# Mutating a minibinder against alpha-acetolactate decarboxylase

The target is alpha-acetolactate decarboxylase from Nocardioides.

Target sequence: MSVLWQNAPAISLQNGCFDGLTSVAEAKTHGSLGVGAFDHLDGEMVMVDGVVYRMHADSTAQVADDTDTLSFCMVIPFEPELSQELPDSTTTGDIGALVAEMAGTKNLFVAFRLHGTFGHLHTRSIPRQDPPYPRLEEVEHTQPEYHYTDVSGLMVGFSAPSYAGKIAPGGFHLHVVDDARTLGGHVIDFQDGRNLRIEIQRITRHEVDYPATADFTRRELT

Starting binder sequence: GKKRTTNALNYNLKEKTIKYIPQPFSELVSPEKAAKGEKLLEELQAKLDKLAKEGTEEEIFAALKDFAKKASDATGLQVIAVLKEN

Co-folded model of the target and the binder:
């Protein structure tokens, strides 16, 4: 039975706790599929087939060093239960409802990945921060954005039930890496999808570590 | 499919600059194919110089898309063009 593991609650990152807590090496012991952010927000993380990628502010991706550290991550041993081909008319906004329909409930966490070819992929990337750290939303409003011509790749995400509160990221956050594993970022939108196939795994076990660092324990979390 | 190595070309709308990611055509394909790719890149540069003065973001992206398709066909690489919005 796969366990979804988080190295911190989402509210930690939201409040500017951007120092790395966990090595890439340790994150790999928790599974094969994941999303997250690196130390200093020096890129966002995607884990695919047990390999961790750093997605740089310039839209490039590369295999992360095992000694790199993550300020936040969610990782699971991905064992897909269901798969479905999706129509070319599928939009980014449809994926949340589709995942809930495939899972048969909105009350469980669901891991998913979507493979396809995208005639137009729109992403944003996160730039490195130095202390004193801003809130995450301040960084997100100024992130560089990229538009890719015809690209094939993998989108990864987790759907959280509404009761997850501030422990897990709210909304629908997709990370993407191309098939060559050289480009990636946070998905804003895609158009002109082809050969879309989604795989999902329902999650009944969730493990969350809470940081013992002064930055987290002495901060007022809002 | 895995028939081609990816070569990304990044155009920065504000700086009007191009970068290859990871490497230029000459390091990835035969001299004949590299020459075809470079000729297409020269044509793209001329078009982008003109569009930078008079064109829309949509026209710039369309030019990048047309280049990526032609360069992929000419070189055998999977050429992806990337437009940086800001």
């Amino acid at each position: 039975m796969s366990v979804l593991w988080q190295n911190a609650p989402a509210i930690s990152l939201q409040n500017g706790c951007f120092d790395g807590l966990t090595s890439v090496a340790e994150a790999k012991t928790h599974g094969s599929l994941g999303v997250g952010a690196f130390d200093h927000l020096d890129g966002e993380m995607v884990m695919v087939d047990g390999v961790v990628y750093r997605m740089h502010a310039d839209s490039t991706a590369q295999v992360a060093d095992d000694t790199d550290t993550l300020s936040f991550c969610m990782v699971i041993p991905f064992e897909p239960e269901l798969s479905q081909e999706l129509p070319d008319s599928t939009t980014t906004g449809d994926i949340g409802a589709l995942v809930a329909e495939m899972a048969g409930t909105k009350n469980l966490f669901v891991a998913f990945r979507l493979h396809g070819t995208f005639g137009h992929l729109h992403t944003r990337s996160i730039p490195r921060q130095d202390p004193p750290y801003p809130r995450l939303e301040e960084v997100e409003h100024t992130q560089p954005e990229y538009h890719y011509t015809d690209v094939s790749g993998l989108m990864v995400g987790f759907s959280a039930p509404s009761y997850a509160g501030k422990i897990a990221p709210g909304g629908f956050h997709l990370h993407v890496v191309d098939d060559a594993r050289t480009l990636g970022g946070h998905v804003i939108d895609f158009q002109d999808g082809r050969n879309l196939r989604i795989e999902i795994q329902r999650i009944t076990r969730h493990e969350v570590d809470y940081p013992a660092t002064a930055d987290f324990t002495r901060r007022e979390l809002t | 499919g895995k028939k081609r190595t990816t070569n990304a070309l990044n155009y920065n709308l504000k700086e009007k600059t191009i970068k290859y990611i990871p490497q230029p055509f000459s390091e990835l394909v035969s001299p004949e194919k590299a020459a075809k790719g470079e000729k297409l890149l020269e044509e793209l540069q001329a078009k982008l110089d003109k569009l930078a003065k008079e064109g829309t973001e949509e026209e710039i992206f369309a030019a990048l898309k047309d280049f990526a398709k032609k360069a992929s066909d000419a070189t055998g690489l999977q050429v992806i063009a990337v437009l940086k919005e800001n």

All structures and binding outcomes here are computed, and none has been checked by experiment.

1. The first candidate, L13Q/I18V/Y20V, is predicted to bind worse than the starting design. None of these binder positions keeps steady contact with the target, before or after mutation. Yet K65, on the binder's second helix, loses its hydrogen bond to the backbone of target G119 and its salt bridge with target D150. Trimming two side chains on the binder's second strand may disturb the fold that positions this helix.

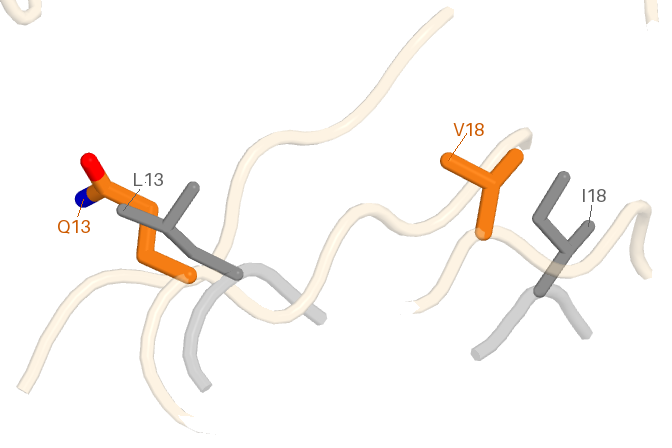
L13Q and I18V, with old side chains in gray and new ones in orange; target residues, blue in the close-ups, are too distant to be drawn here. Here and below, any dashes link polar atoms that lie close in one sampled model; only those that persist from model to model count as bonds in the text.

2. A68V is predicted to be very harmful. On the second helix, the original alanine only grazes target T149, whereas valine packs against it. In exchange, the binder loses the salt bridge from K65 to target D150 and the hydrogen bond from E85 to target H147. The branched side chain probably needs more room than is available and nudges the partners out of alignment.

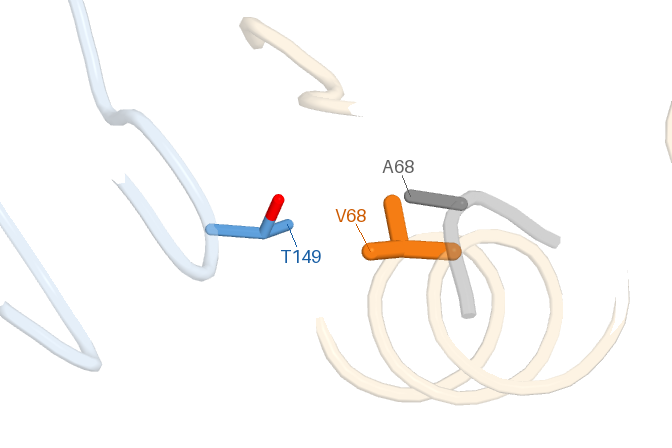
A68V beside target T149.

3. Binding is predicted to be much worse with A8L/I80S/E85D. Leucine on the binder's first strand adds packing against target Y148 and L183. However, I80 on the third strand had covered the hydrophobic patch of target Y148, V151 and L183, and serine trades this for hydrogen bonds to the backbone of target T149 and D150. The shorter D85 keeps its backbone pairing with target E145, still near that like charge, but no longer packs on it or hydrogen-bonds to target H147. Binder K65 also loses its polar contacts. The lost packing is a plausible cause, though the mutations cannot be judged separately.

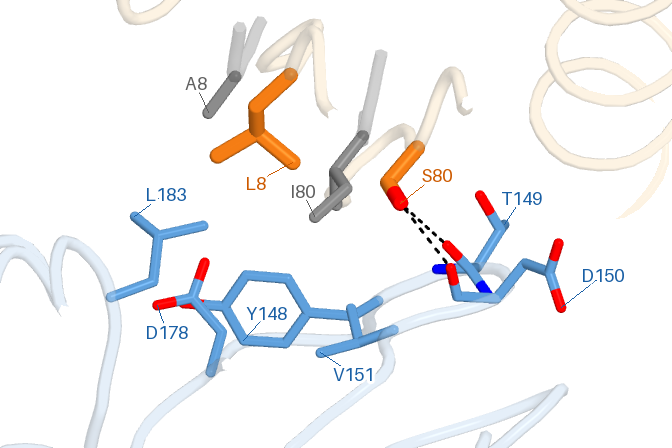
I80S and A8L with target Y148, T149, D150, V151, D178 and L183.

4. F61I/K84Q/E85L is also predicted to bind far worse, and the binder cannot be placed on the target with confidence. In the starting design, the ring of F61 on the second helix lies against target H120, H147, Y148 and T149, while binder K84 rests on target Y146. Isoleucine lacks that broad, flat surface. Leucine at position 85 removes a negative charge near target E145, but cannot supply the side-chain hydrogen bond to target H147.

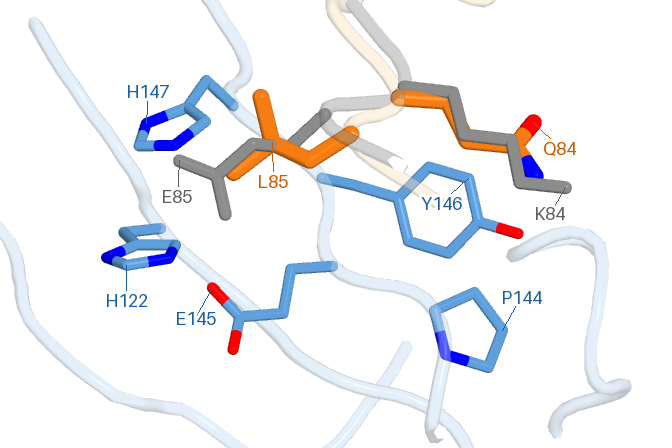
E85L and K84Q with target H122, P144, E145, Y146 and H147.

5. The candidate T6F/A8M/V82P is predicted to bind much worse, with no reliable bound arrangement. Binder T6 and A8 had only brushed the target, around A180 and L183. Binder V82 had packed against target Y146 and Y148 from the middle of the third strand, which pairs with a target strand through backbone hydrogen bonds. Proline has no amide hydrogen and fits poorly within a sheet, making it a likely suspect, although the added bulk at positions 6 and 8 may contribute.

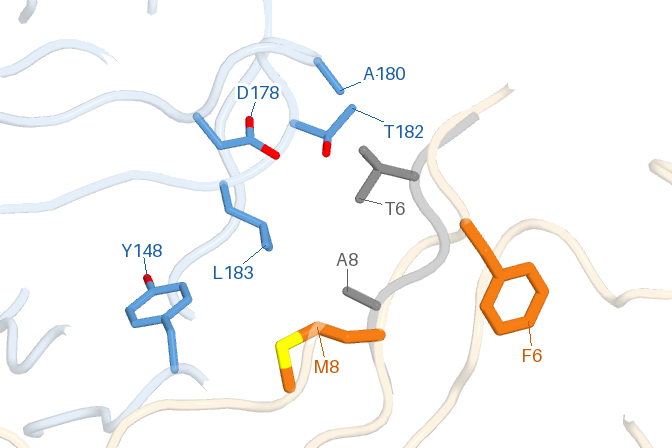
T6F and A8M, laid onto the earlier design's pose, with target Y148, D178, A180, T182 and L183.

6. Together, A68F/A81S/L83F are predicted to be severely harmful, leaving the binder's position uncertain. Binder A81 and L83 had formed backbone hydrogen bonds with target T149 and H147, respectively, and the leucine also packed on that histidine. The new side chains are all larger and could crowd this pairing. Since valine alone was unfavorable at position 68, a phenylalanine there seems especially hard to accommodate.

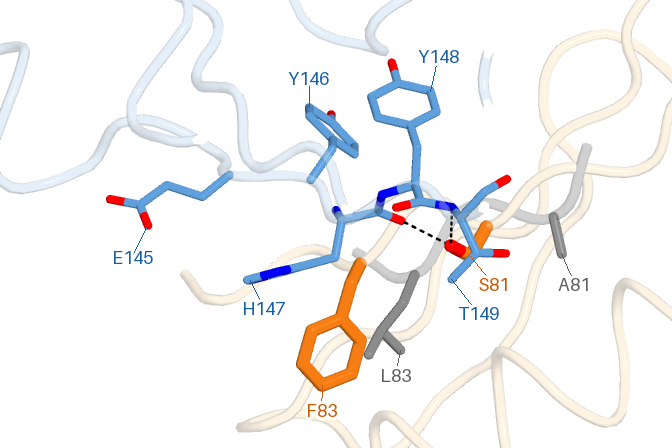
A81S and L83F along target E145, Y146, H147, Y148 and T149.

7. With K65H/A81D/E85Y, the binder is predicted to bind far worse, and no dependable complex emerges. Histidine is shorter than lysine and mostly uncharged, so it is a poor substitute for binder K65's links to target G119 and D150. Aspartate at position 81 introduces a charge beside the paired backbones, where it may be hard to keep hydrated. Tyrosine replaces the glutamate that hydrogen-bonded to target H147. Any of these could matter.

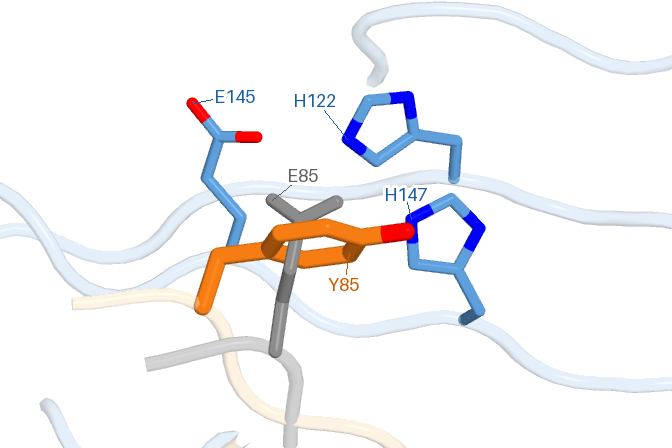
E85Y near target H122, E145 and H147.

8. F61L/Q78Y/L83S is predicted to bind much worse, again without a trustworthy placement. Binder Q78, on the third strand, had made only glancing contact with target S152. Binder F61 and L83 had both packed on target H147, so shrinking them together probably leaves that histidine poorly covered.

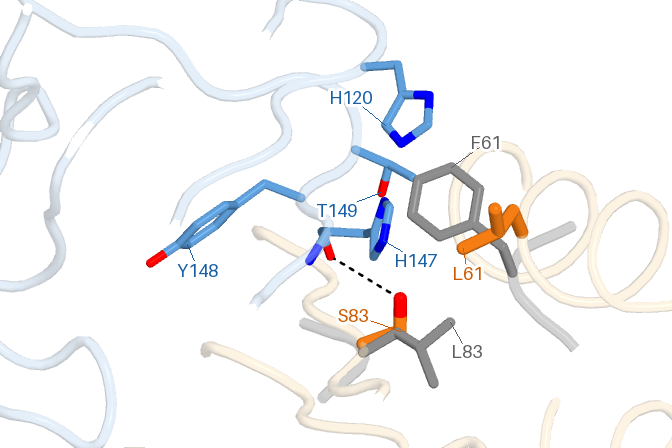
F61L and L83S with target H120, H147, Y148 and T149.

9. The combination L64M/K65R/L83R is predicted to be harmless, binding about as well as the starting design. On the second helix, methionine packs on target T149, which L64 had hardly reached. R65 gives up the lysine's packing on T149, but keeps the hydrogen bond to target G119 and forms salt bridges with both target D150 and D192. R83 preserves the backbone pairing and packing with target H147 and adds a hydrogen bond to it, while binder F61 loses its packing there. Gains and losses appear to cancel, and the starting design remains the best design so far.

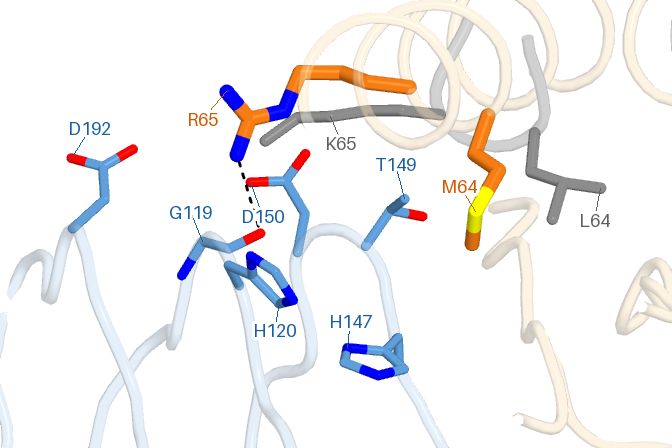
K65R and L64M with target G119, H120, H147, T149, D150 and D192.

10. I21V/L83A/E85Y is predicted to be very harmful, and the modelled complex is unreliable. Binder I21, in a loop, had only skimmed target T60. Alanine at position 83 removes most of the side chain that lay against target H147, and tyrosine at position 85 displaces that histidine's hydrogen-bond partner. Unlike the preceding candidate, this one probably weakens the hold on H147 from both positions.

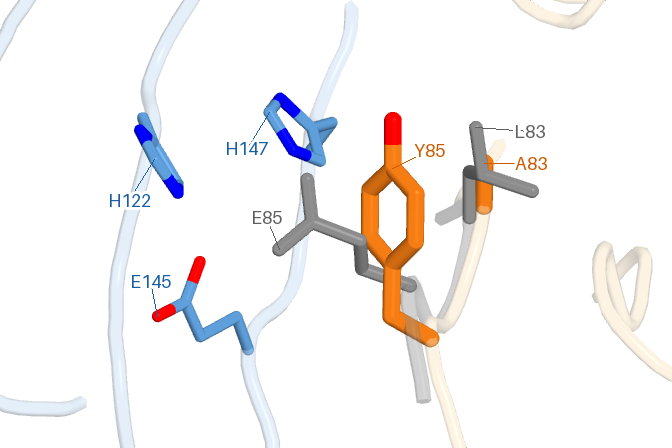
E85Y and L83A near target H122, E145 and H147.

11. Far worse binding is predicted for L64K/A81I/L83K, for which no convincing bound position is found. Lysine at position 64 puts a charge where leucine sat close to target T149. Isoleucine at position 81 adds branched bulk right where the binder's backbone bonds to that same threonine. Arginine was tolerated at position 83 in candidate 9, so a positive charge there seems an insufficient explanation, and crowding or charge near T149 is more plausible.

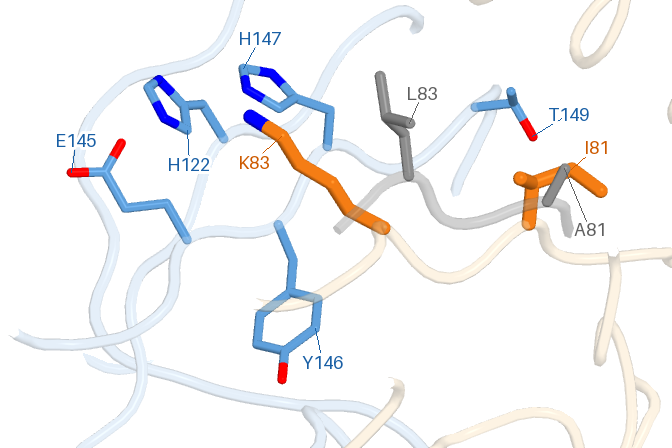
L83K and A81I, laid onto the earlier design's pose, with target H122, E145, Y146, H147 and T149.

12. E57V/I80V/K84Y is predicted to bind worse. On the second helix, position 57 loses its faint contact with target H147. V80 still packs on target Y148, V151 and L183, and Y84 keeps the contact with target Y146 while extending to target P144. These contacts do not clearly explain the decline, although valine may fill the hydrophobic patch less completely than isoleucine.

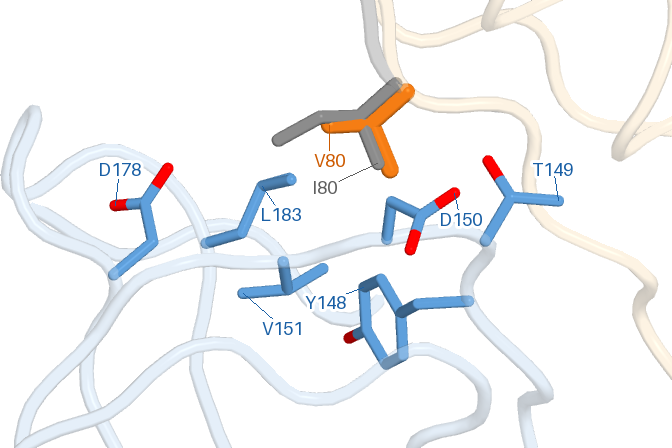
I80V with target Y148, T149, D150, V151, D178 and L183.

13. The single mutation N86W is predicted to be harmful. The asparagine at the binder's C-terminus had hydrogen-bonded to the backbone of target E145. Tryptophan packs on target P144 instead, and farther away binder K65 loses its salt bridge with target D150. A small polar residue seems to secure this end better than a large ring does.

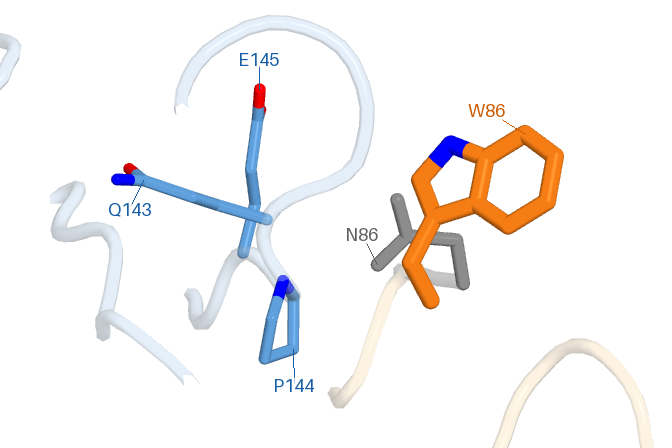
N86W beside target Q143, P144 and E145.

14. N7L is predicted to be helpful and is carried forward as the best design so far. Neither asparagine nor leucine at this position on the first strand contacts the target steadily, so direct interactions do not account for the gain. Leucine generally suits a strand better than asparagine and may stabilize the binder's own sheet.

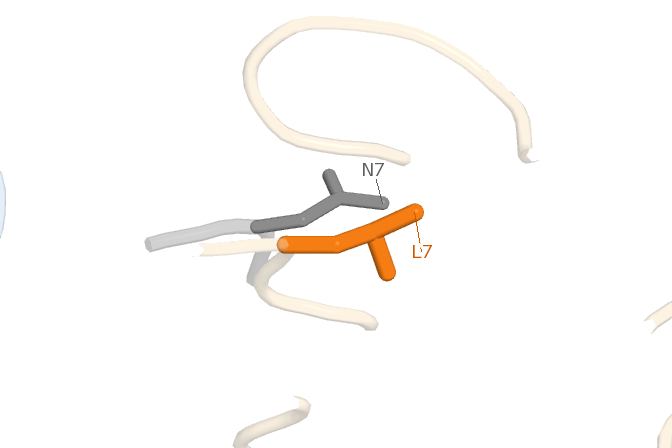
N7L, with no target residue close enough to be drawn.

15. Added to the N7L design, N10R/P22N/S30D is predicted to bind much better, and all three mutations are kept. Binder N10, on the first strand, had only brushed target D58, S59 and Y146. The longer arginine hydrogen-bonds to the backbone of target D58 and to target S59, giving an anchor outside the paired strands. Packing on target L183 also passes from binder A8 to I80. Loop positions 22 and 30 have no steady target contact before or after, so arginine is the likeliest contributor, though it is not tested alone.

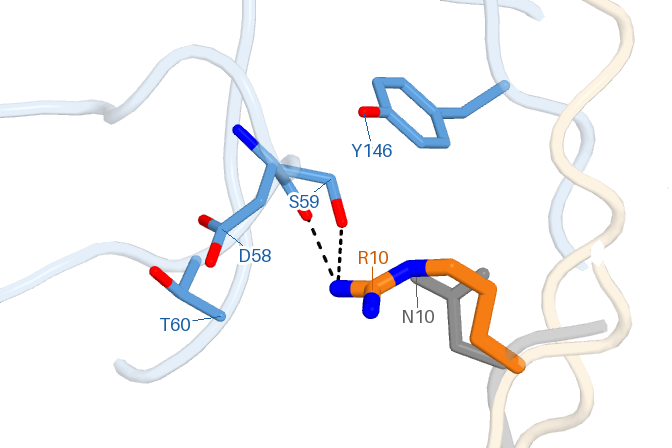
N10R with target D58, S59, T60 and Y146.

16. R10K/F61L/A81S is predicted to bind far worse than candidate 15 and is not kept. Lysine retains the hydrogen bond to target D58 and packs on target Y146, but loses the bond to target S59. Of the phenylalanine's packing partners, L61 keeps only target H147. S81 loses the backbone hydrogen bonds to target T149. In addition, binder K65 releases target G119, and binder I80 comes away from target Y148 and V151, suggesting that this whole end of the strand pairing has loosened.

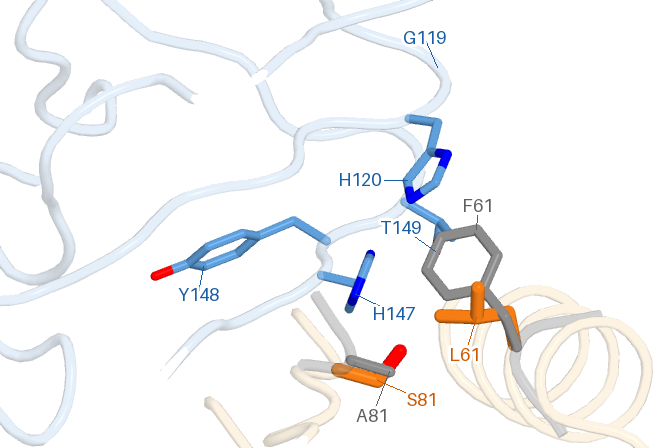
F61L and A81S with target G119, H120, H147, Y148 and T149.

The best design overall is candidate 15, which carries N7L/N10R/P22N/S30D and is predicted to bind much better than the starting design, with a confidently modelled interface.

Final binder sequence: GKKRTTLALRYNLKEKTIKYINQPFSELVDPEKAAKGEKLLEELQAKLDKLAKEGTEEEIFAALKDFAKKASDATGLQVIAVLKEN

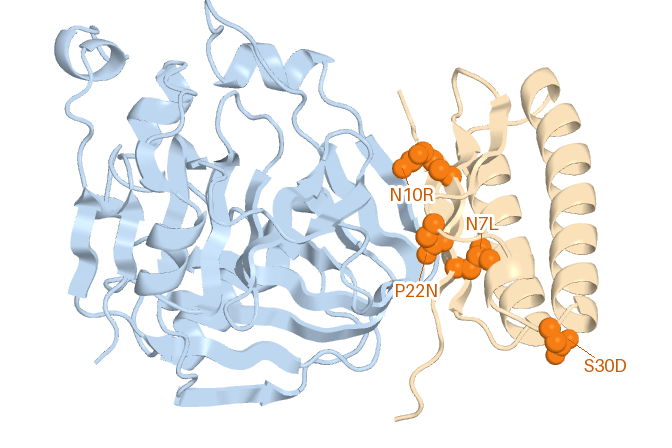
The final complex, with the target in pale blue, the binder in pale orange and the side chains that differ from the start as orange spheres.

Against this target, the predictions favor a binder strand that pairs with the target's E145 to T149 stretch through the backbones of binder A81, L83 and E85. Hydrophobic side chains complete the fit: binder I80 on target Y148, V151 and L183, binder V82 on target Y146 and Y148, and the aromatic F61 across target H120 and H147 to T149. Position 83 suits leucine, or possibly arginine, against target H147.

Around this core, the predictions favor polar anchors. These are arginine at binder position 10 for target D58 and S59, a long positive side chain at 65 for target G119 and the nearby D150 or D192, glutamate at 85 for target H147, and asparagine at 86 for the target backbone at Q143 and E145. Leucine at 7 is favored even without direct contact.

The predictions disfavor added bulk at binder positions 68 and 86. They also argue against replacing F61, A81 or E85, shrinking I80 or L83, and placing proline in the pairing strand, although those changes appear only in combination with others.